# A minibinder against bacterial holo-[acyl-carrier-protein] synthase

The binder covered a surface of helices and loops on bacterial holo-[acyl-carrier-protein] synthase, where arginines, lysines and glutamates lay among the nonpolar side chains of a proline and a leucine.

Target sequence: MILGVGLDLIEVSRVESAIRKQGAPFLERIGRPAEHKAAPAKSAASARRAEYWAARFAAKEAFAKALGTGIGATVPFRSVGVVKSASGKPELEYSLELKRVLKRRGVTKAHLSLTHTAQYAAAMVVLEGKGTRGK

Starting minibinder, 76 residues: QSILDKAKEALEKGEDFEEEAESDPYGDIEVQVKNGVMEVGVYKSKHVDKVIKWAKKNGYKYEREALVVEISKPNR

Co-folded model of the target and the binder:
């Protein structure tokens, strides 16, 4: 059954500005190691970097909305991230603590869809599972 | 005993391992051992250097990609 749905839309220019103004510390606060590994190099065009990170921001927000908490103590920015599957499809990954939260809430599957333009990034997350009890 | 030392034991025994911790001198750190490869993720560039130093001291091969260090036993 569907346990939650989350959608987020973010301006790429706001992420680009944050990266420019705050630099590496900004991305270190939000990105998981795998997201840094997959990111465009620092030498890449700032717009490409901003598009990449804006999509990750949107995915994290959409996930937290789908879980019903928003980003905060239960779902810090660094607890959820985007990785690519073997087929190249974007999928969510989690910290060990967040995995335990998802298991306790009966979440068995998360669906992620990402899209972006030069101006906006958007993400949608659908959580599936059994909920707290099944018969 | 550090999270990397625990992961080393698993790597040497051919066992899987997955833990995360806050562990000096690495800061926040995530470690996974699977299929004879240890993947170490940290959250700051300065902590990557500490992981690499550890890998060198223990005689392992390593490859860095951003904030991830992939560690494995030497081929011989």
């Amino acid at each position: 059954m569907i346990l939650g749905v989350g959608l987020d839309l973010i301006e790429v220019s706001r992420v680009e500005s944050a990266i420019r103004k705050q630099g590496a510390p900004f991305l270190e606060r939000i990105g998981r190691p795998a997201e840094h590994k997959a990111a465009p190099a620092k030498s890449a065009a700032s717009a490409r970097r901003a598009e990449y990170w804006a999509a990750r921001f949107a995915a994290k927000e959409a996930f937290a909305k789908a879980l019903g908490t928003g980003i905060g103590a239960t779902v810090p920015f660094r607890s959820v991230g985007v990785v690519k599957s073997a087929s190249g499809k974007p999928e969510l990954e989690y910290s060990l603590e967040l995995k335990r939260v998802l298991k306790r809430r009966g979440v068995t599957k998360a669906h992620l869809s990402l899209t972006h333009t030069a101006q906006y990034a958007a993400a949608m997350v659908v959580l599936e599972g059994k909920g707290t009890r099944g018969k | 005993q550090s999270i990397l030392d625990k992961a080393k034991e698993a790597l040497e025994k051919g066992e899987d391992f997955e833990e995360e911790a806050e562990s000096d001198p690495y800061g926040d750190i995530e470690v996974q051992v699977k299929n004879g490869v240890m993947e170490v993720g940290v959250y700051k560039s300065k902590h990557v250097d500490k992981v690499i130093k550890w890998a060198k001291k223990n005689g392992y091969k390593y490859e860095r990609e951003a904030l991830v260090v992939e560690i494995s036993k030497p081929n011989r």

All structures and effects on binding were computed, not measured.

At the start, the binder's acidic residues formed salt bridges with target Arg32, Lys37, Arg78 and Lys99. Binder Tyr43, Leu67 and Val68 gathered around target Pro33, while the binder's first strand lay against target Leu96. Each variant was made from the best design so far and compared with it.

## Around target Arg78, Glu28 and Lys37

The first variant changed binder aspartate 28 to leucine and tyrosine 43 to phenylalanine. Asp28 had formed a salt bridge with target Arg78, and Tyr43 had rested on target Pro33 and Arg78. The pair was predicted to bind far better and was carried forward. Leu28 only grazed Arg78, but Phe43 added packing against target Arg32. New hydrogen bonds joined binder Ser45 to target Glu28, and binder Glu20 to the backbone of target Glu97. A ring without its hydroxyl may have seated better, although neither substitution was tested alone.

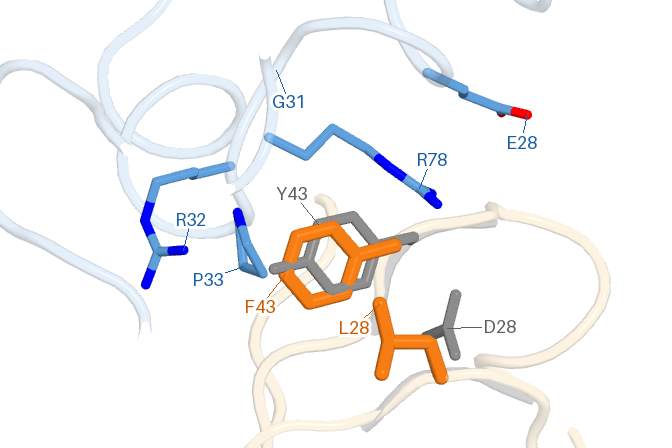
Tyrosine 43 to phenylalanine and aspartate 28 to leucine, with old side chains gray, new ones orange, and target residues including Arg32, Pro33 and Arg78 blue. These views use one predicted model apiece and draw its polar contacts as dashes; the description keeps to bonds found in a majority of the models.

Binder serine 45 to threonine came with glutamate 65 to asparagine. Ser45 had hydrogen-bonded to target Glu28, and Glu65 had packed and paired its charge with target Lys37. The changes were predicted to be harmless but no help, and were not kept. Thr45 preserved the hydrogen bonds. Asn65 still lay against Lys37, while binder Glu70 took over the salt bridge, perhaps balancing the loss.

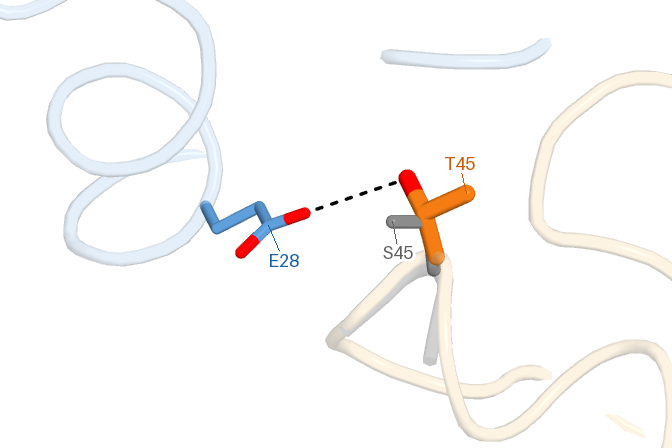
Serine 45 to threonine beside target Glu28.

Serine 45 to threonine was then paired with glutamate 39 to methionine. Binder Ser45 had bonded to target Glu28, while binder Glu39 by now scarcely reached target Lys37. The calculation strongly disfavored this variant. Thr45 kept its bonds and Met39 remained marginal, so the contacts did not explain the result. Since threonine had been tolerated before, losing a negative charge near Lys37 was a plausible cause.

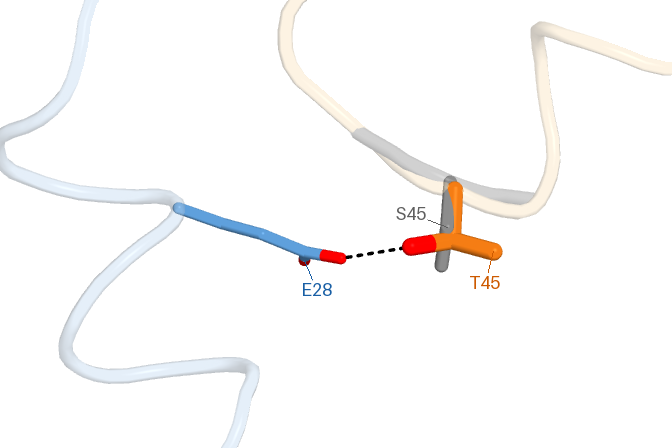
Serine 45 to threonine, shown with target Glu28.

## The loops over target Pro33 and His36

In the binder's loops, valine 42 to isoleucine accompanied leucine 67 to glutamate. Val42 had brushed target Pro33, and Leu67 had leaned on target His36. Predicted binding was far worse, and the binder could not be placed reliably. A carboxylate may have been a poor replacement for nonpolar packing, though extra bulk at position 42 could also have mattered.

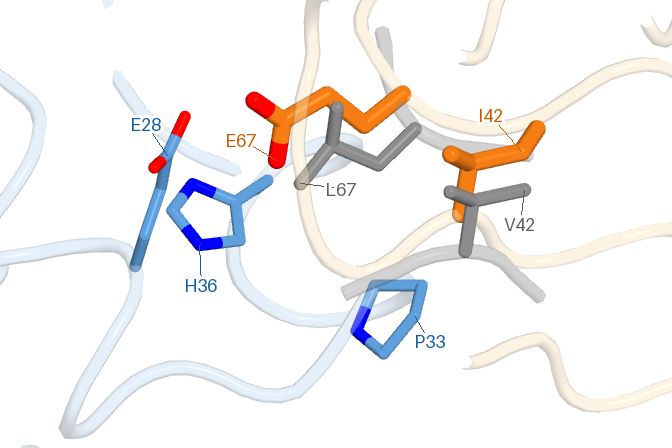
Leucine 67 to glutamate and valine 42 to isoleucine near target Glu28, Pro33 and His36.

Another variant combined binder leucine 28 to aspartate with alanine 66 to methionine. Leu28 had made only glancing contact with target Arg78, and Ala66 had sat against target His36. The combination was predicted to be very harmful. Yet Asp28 recovered its salt bridge, and Met66 reached both His36 and target Lys37. These added contacts left the loss unexplained; the cost of stripping water from aspartate, or crowding by methionine, may have outweighed them.

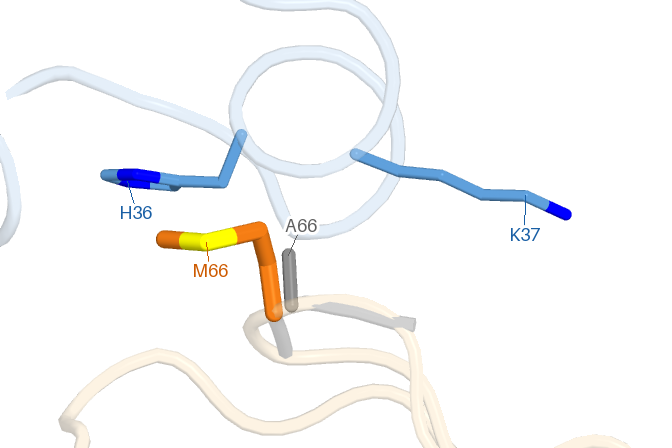
Alanine 66 to methionine beside target His36 and Lys37.

Binder glutamate 20 to serine was tried with phenylalanine 43 to tryptophan. Glu20 had lain against target Leu96 and hydrogen-bonded to the backbone there and at Glu97, while Phe43 had covered target Arg32, Pro33 and Arg78. The variant was predicted to bind much worse. No dependable arrangement of the complex emerged. Serine may have been too short to reach the backbone, or tryptophan too large for its site.

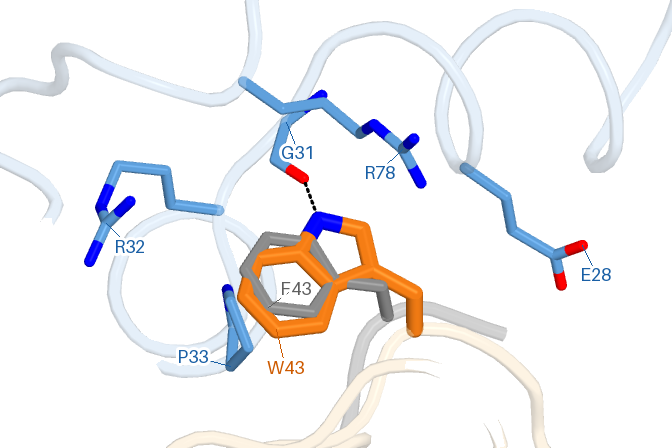
Phenylalanine 43 to tryptophan among target Arg32, Pro33 and Arg78.

## Polar partners of target Lys37, Arg32 and Glu28

Binder serine 23 to lysine was combined with glutamate 65 to glutamine. Ser23 had lacked a steady partner on the target, whereas Glu65 had formed a salt bridge with target Lys37. The calculation favored the pair, and both were retained. Gln65 packed against Lys37 and hydrogen-bonded to it, binder Glu70 supplied the salt bridge, and binder Leu67 regained target Pro33. Those neighboring gains had also appeared with Asn65, without benefit, so glutamine's longer reach may have mattered. Lys23 made no lasting contact, but its contribution could not be excluded.

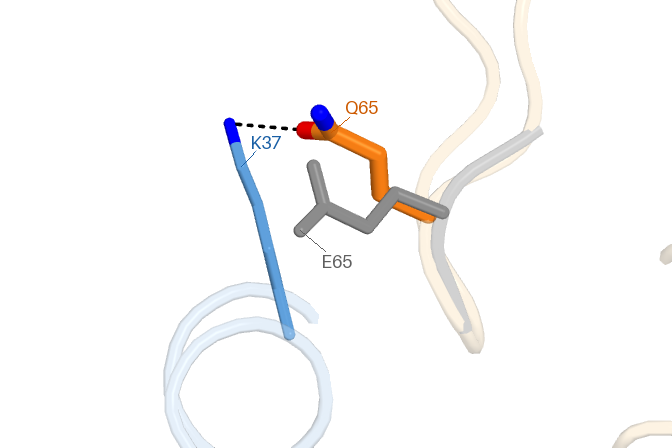
Glutamate 65 to glutamine beside target Lys37.

Next came binder glutamate 20 to asparagine and glutamate 30 to tyrosine. Glu20 had bonded to the backbone of target Leu96 and Glu97, close to the latter's like charge, and Glu30 had paired with target Arg32. Computed binding fell sharply, and the binder's position became uncertain. Any relief from repulsion was probably small beside the loss of one or both polar anchors.

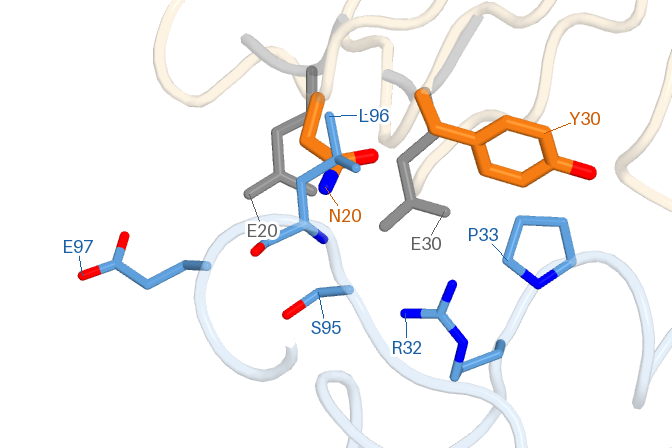
Glutamate 20 to asparagine and glutamate 30 to tyrosine, laid onto the earlier pose near target Arg32, Leu96 and Glu97.

Binder glutamine 32 to lysine was paired with serine 45 to asparagine. Gln32 had made no consistent target contact, and Ser45 at this stage had bonded to target Glu28 only through its own backbone. This variant was predicted to bind better and became the best design so far. Asn45 kept the backbone bond and added a side-chain hydrogen bond to Glu28, while the close approach of charges between binder Glu20 and target Glu97 disappeared. The amide plausibly helped, though its effect was not separated from that of Lys32, which found no steady partner.

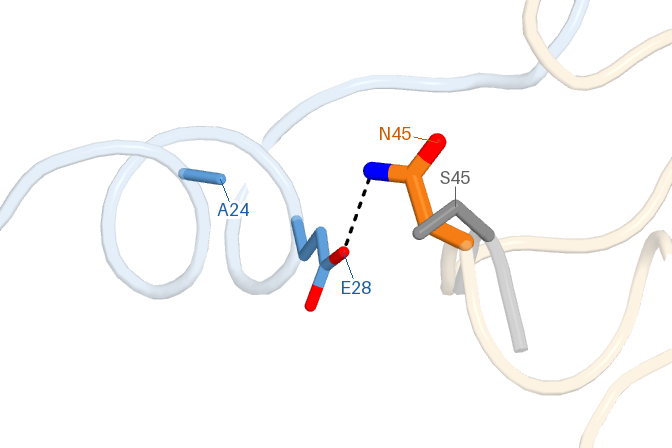
Serine 45 to asparagine near target Ala24 and Glu28.

A further variant changed binder glutamate 30 to proline and asparagine 45 to arginine, replacing the partners of target Arg32 and Glu28, respectively. It was heavily disfavored by the calculation and gave no trustworthy placement. Proline lacks both the charge and the backbone hydrogen donor of glutamate, so it may have disturbed the strand as well as the salt bridge. Arginine, though opposite in charge to Glu28, may have been too long.

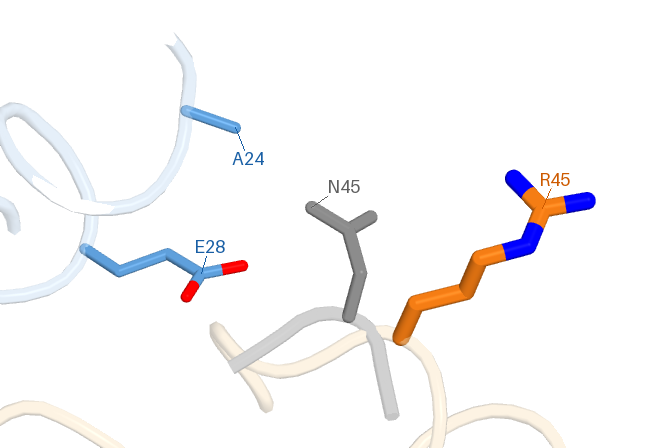
Asparagine 45 to arginine, superimposed on the earlier pose beside target Ala24 and Glu28.

## The binder's strands facing target Leu96, Arg32 and Lys37

Binder glutamate 20 to arginine came with glycine 41 to asparagine. Glu20 had held the target backbone at Leu96 and Glu97, and Gly41 had just reached target Pro33. The substitutions were predicted to be very harmful, leaving the bound geometry unresolved. Arginine cannot stand in for a carboxylate as a hydrogen-bond acceptor, and a side chain at position 41 may have crowded Pro33.

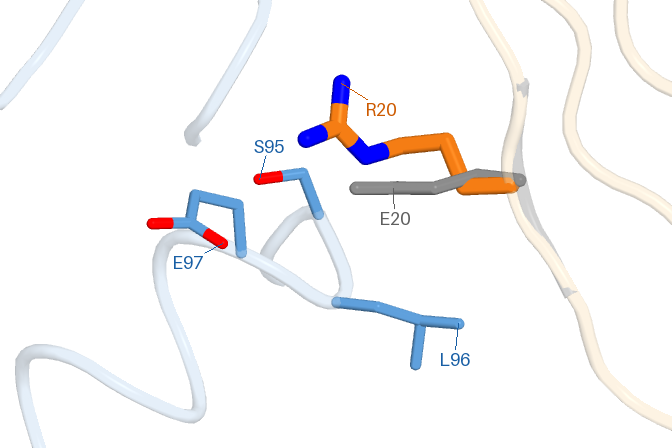
Glutamate 20 to arginine, laid onto the earlier pose near target Ser95, Leu96 and Glu97.

Binder glutamate 30 to asparagine and glutamate 70 to glutamine replaced the acids that had paired with target Arg32 and Lys37, respectively. Much weaker binding was predicted, and the model settled on no reliable complex. Neutral amides can form hydrogen bonds but not salt bridges, which suggested that charge mattered at one or both positions.

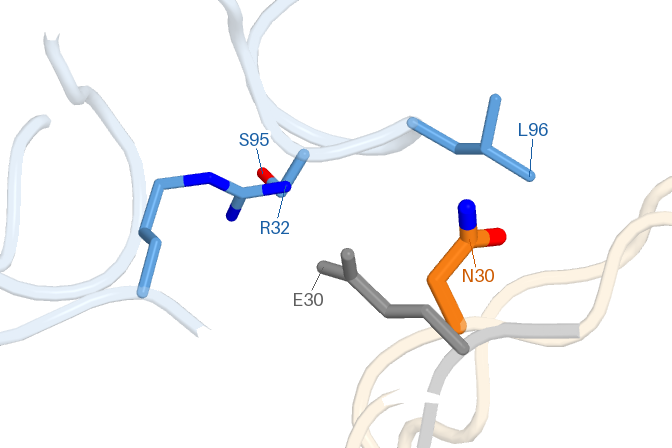
Glutamate 30 to asparagine, overlaid on the earlier pose with target Arg32, Ser95 and Leu96.

## Side-chain shape around target Pro33

Binder valine 42 to leucine was joined by phenylalanine 43 to asparagine. Val42 had skimmed target Pro33, while Phe43 had lain across target Arg32, Pro33 and Arg78. The calculation strongly disfavored the result. Leu42 stayed peripheral, and Asn43 only grazed target Glu28 and Arg78. Binder Leu28 settled against Arg78, but binder Lys44 and Asn45 lost their hold on Glu28. The ring had probably helped position its neighbors as well as providing packing.

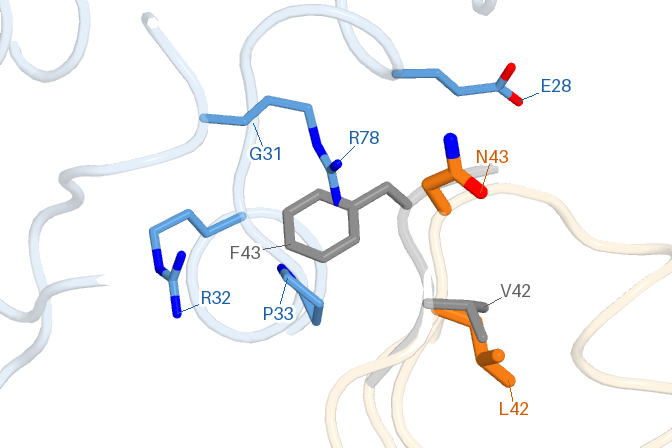
Phenylalanine 43 to asparagine and valine 42 to leucine among target Glu28, Arg32, Pro33 and Arg78.

Glutamate 30 to proline was also tested with leucine 67 to isoleucine. Binder Glu30 had bridged to target Arg32, and binder Leu67 had rested on target Pro33 and His36. This pair was predicted to bind far worse, with no credible placement. Proline in the strand was again a likely cause, although isoleucine's different branching could have contributed.

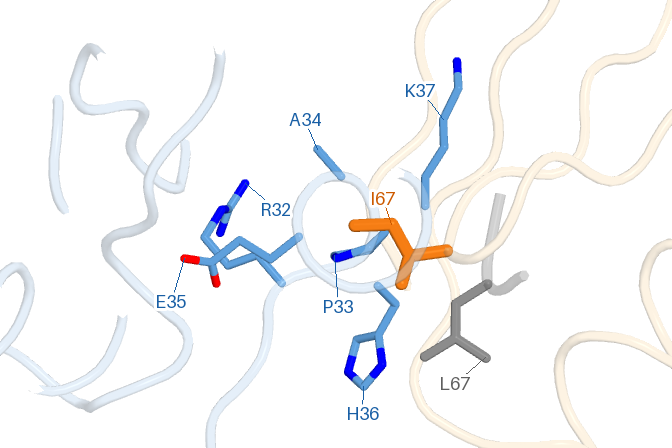
Leucine 67 to isoleucine, laid onto the earlier pose near target Pro33, His36 and Lys37.

Binder glutamate 19 to aspartate accompanied leucine 67 to valine. Glu19 had hardly met target Leu96, whereas Leu67 had covered target Pro33 and His36. The predicted harm was large. Both new residues kept the same partners, but binder Asn45 lost its side-chain bond to target Glu28, and binder Glu20 approached the like charge of target Glu97. The shorter side chains may have shifted how the binder sat.

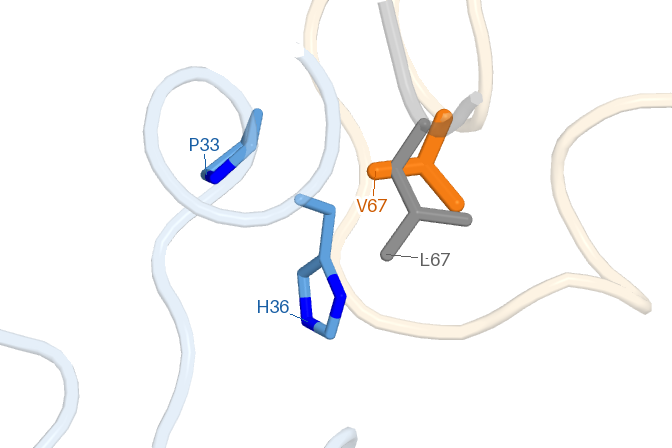
Leucine 67 to valine beside target Pro33 and His36.

## The edge from target Ser95 to Lys99

Binder glutamate 20 to aspartate was combined with glutamine 65 to methionine. Glu20 had hydrogen-bonded to the backbone of target Leu96 and Glu97, and Gln65 to target Lys37. Binding was predicted to be much worse. Both replacements kept their packing but lost the hydrogen bonds, presumably because aspartate was too short and methionine lacked an amide.

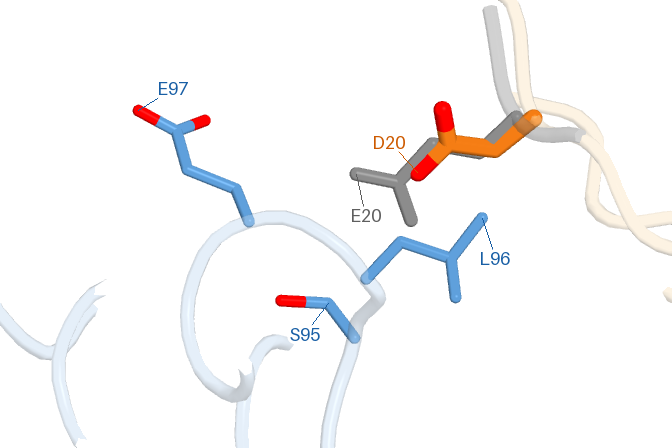
Glutamate 20 to aspartate near target Ser95, Leu96 and Glu97.

Binder glutamate 18 to arginine came with valine 42 to leucine. Glu18 had lain against target Leu96, and Val42 at the fringe of target Pro33. The calculation disfavored this variant by a wide margin. Arg18 still met Leu96 but brought positive charge close to target Lys99. Leu42 remained marginal, and binder Leu67 lost contact with Pro33. Repulsion, disturbed loop packing or both could have been responsible.

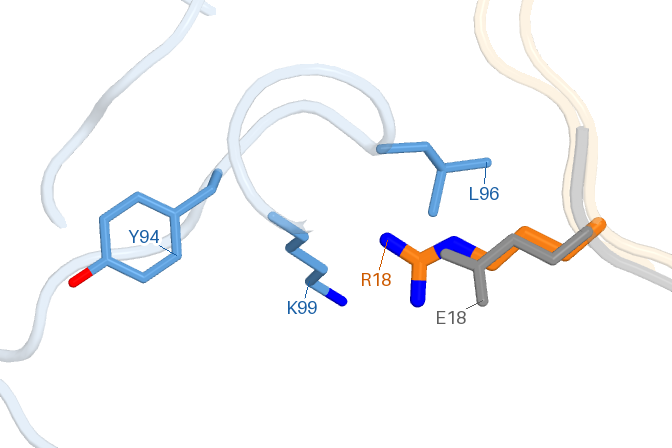
Glutamate 18 to arginine near target Tyr94, Leu96 and Lys99.

## The whole interface

The best design overall, predicted to bind far better than the start, carried serine 23 to lysine, aspartate 28 to leucine, glutamine 32 to lysine, tyrosine 43 to phenylalanine, serine 45 to asparagine and glutamate 65 to glutamine.

Final sequence: QSILDKAKEALEKGEDFEEEAEKDPYGLIEVKVKNGVMEVGVFKNKHVDKVIKWAKKNGYKYERQALVVEISKPNR

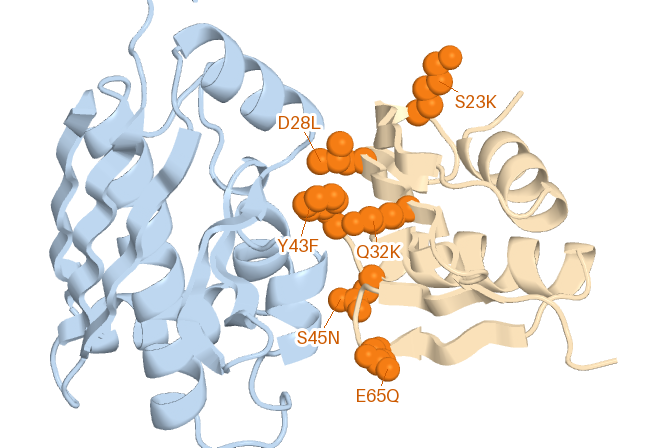
The final complex, with the target pale blue, the binder pale orange and side chains that differ from the start as orange spheres.

Because substitutions came in pairs, preferences at single positions remained inferences. The predictions favored a nonpolar center over target Pro33 and His36, built from binder Phe43, a small Ala66, Leu67 and Val68. Around it they favored polar groups with suitable reach: glutamate at 20 for the backbone of target Leu96 and Glu97, glutamate at 30 for target Arg32, asparagine at 45 for target Glu28, and glutamine at 65 with glutamate at 70 for target Lys37.

They disfavored variants that replaced the binder's glutamates at 20, 30, 39 or 70, put positive charge near target Lys99, or placed proline in the second strand. The same held for variants that enlarged binder positions 41, 42 or 66, or exchanged Phe43 or Leu67. Salt bridges alone were a poor guide, since the favored design gave them up at positions 28 and 65. On this surface, the predictions favored a closely fitted nonpolar center ringed by well-placed acids and amides.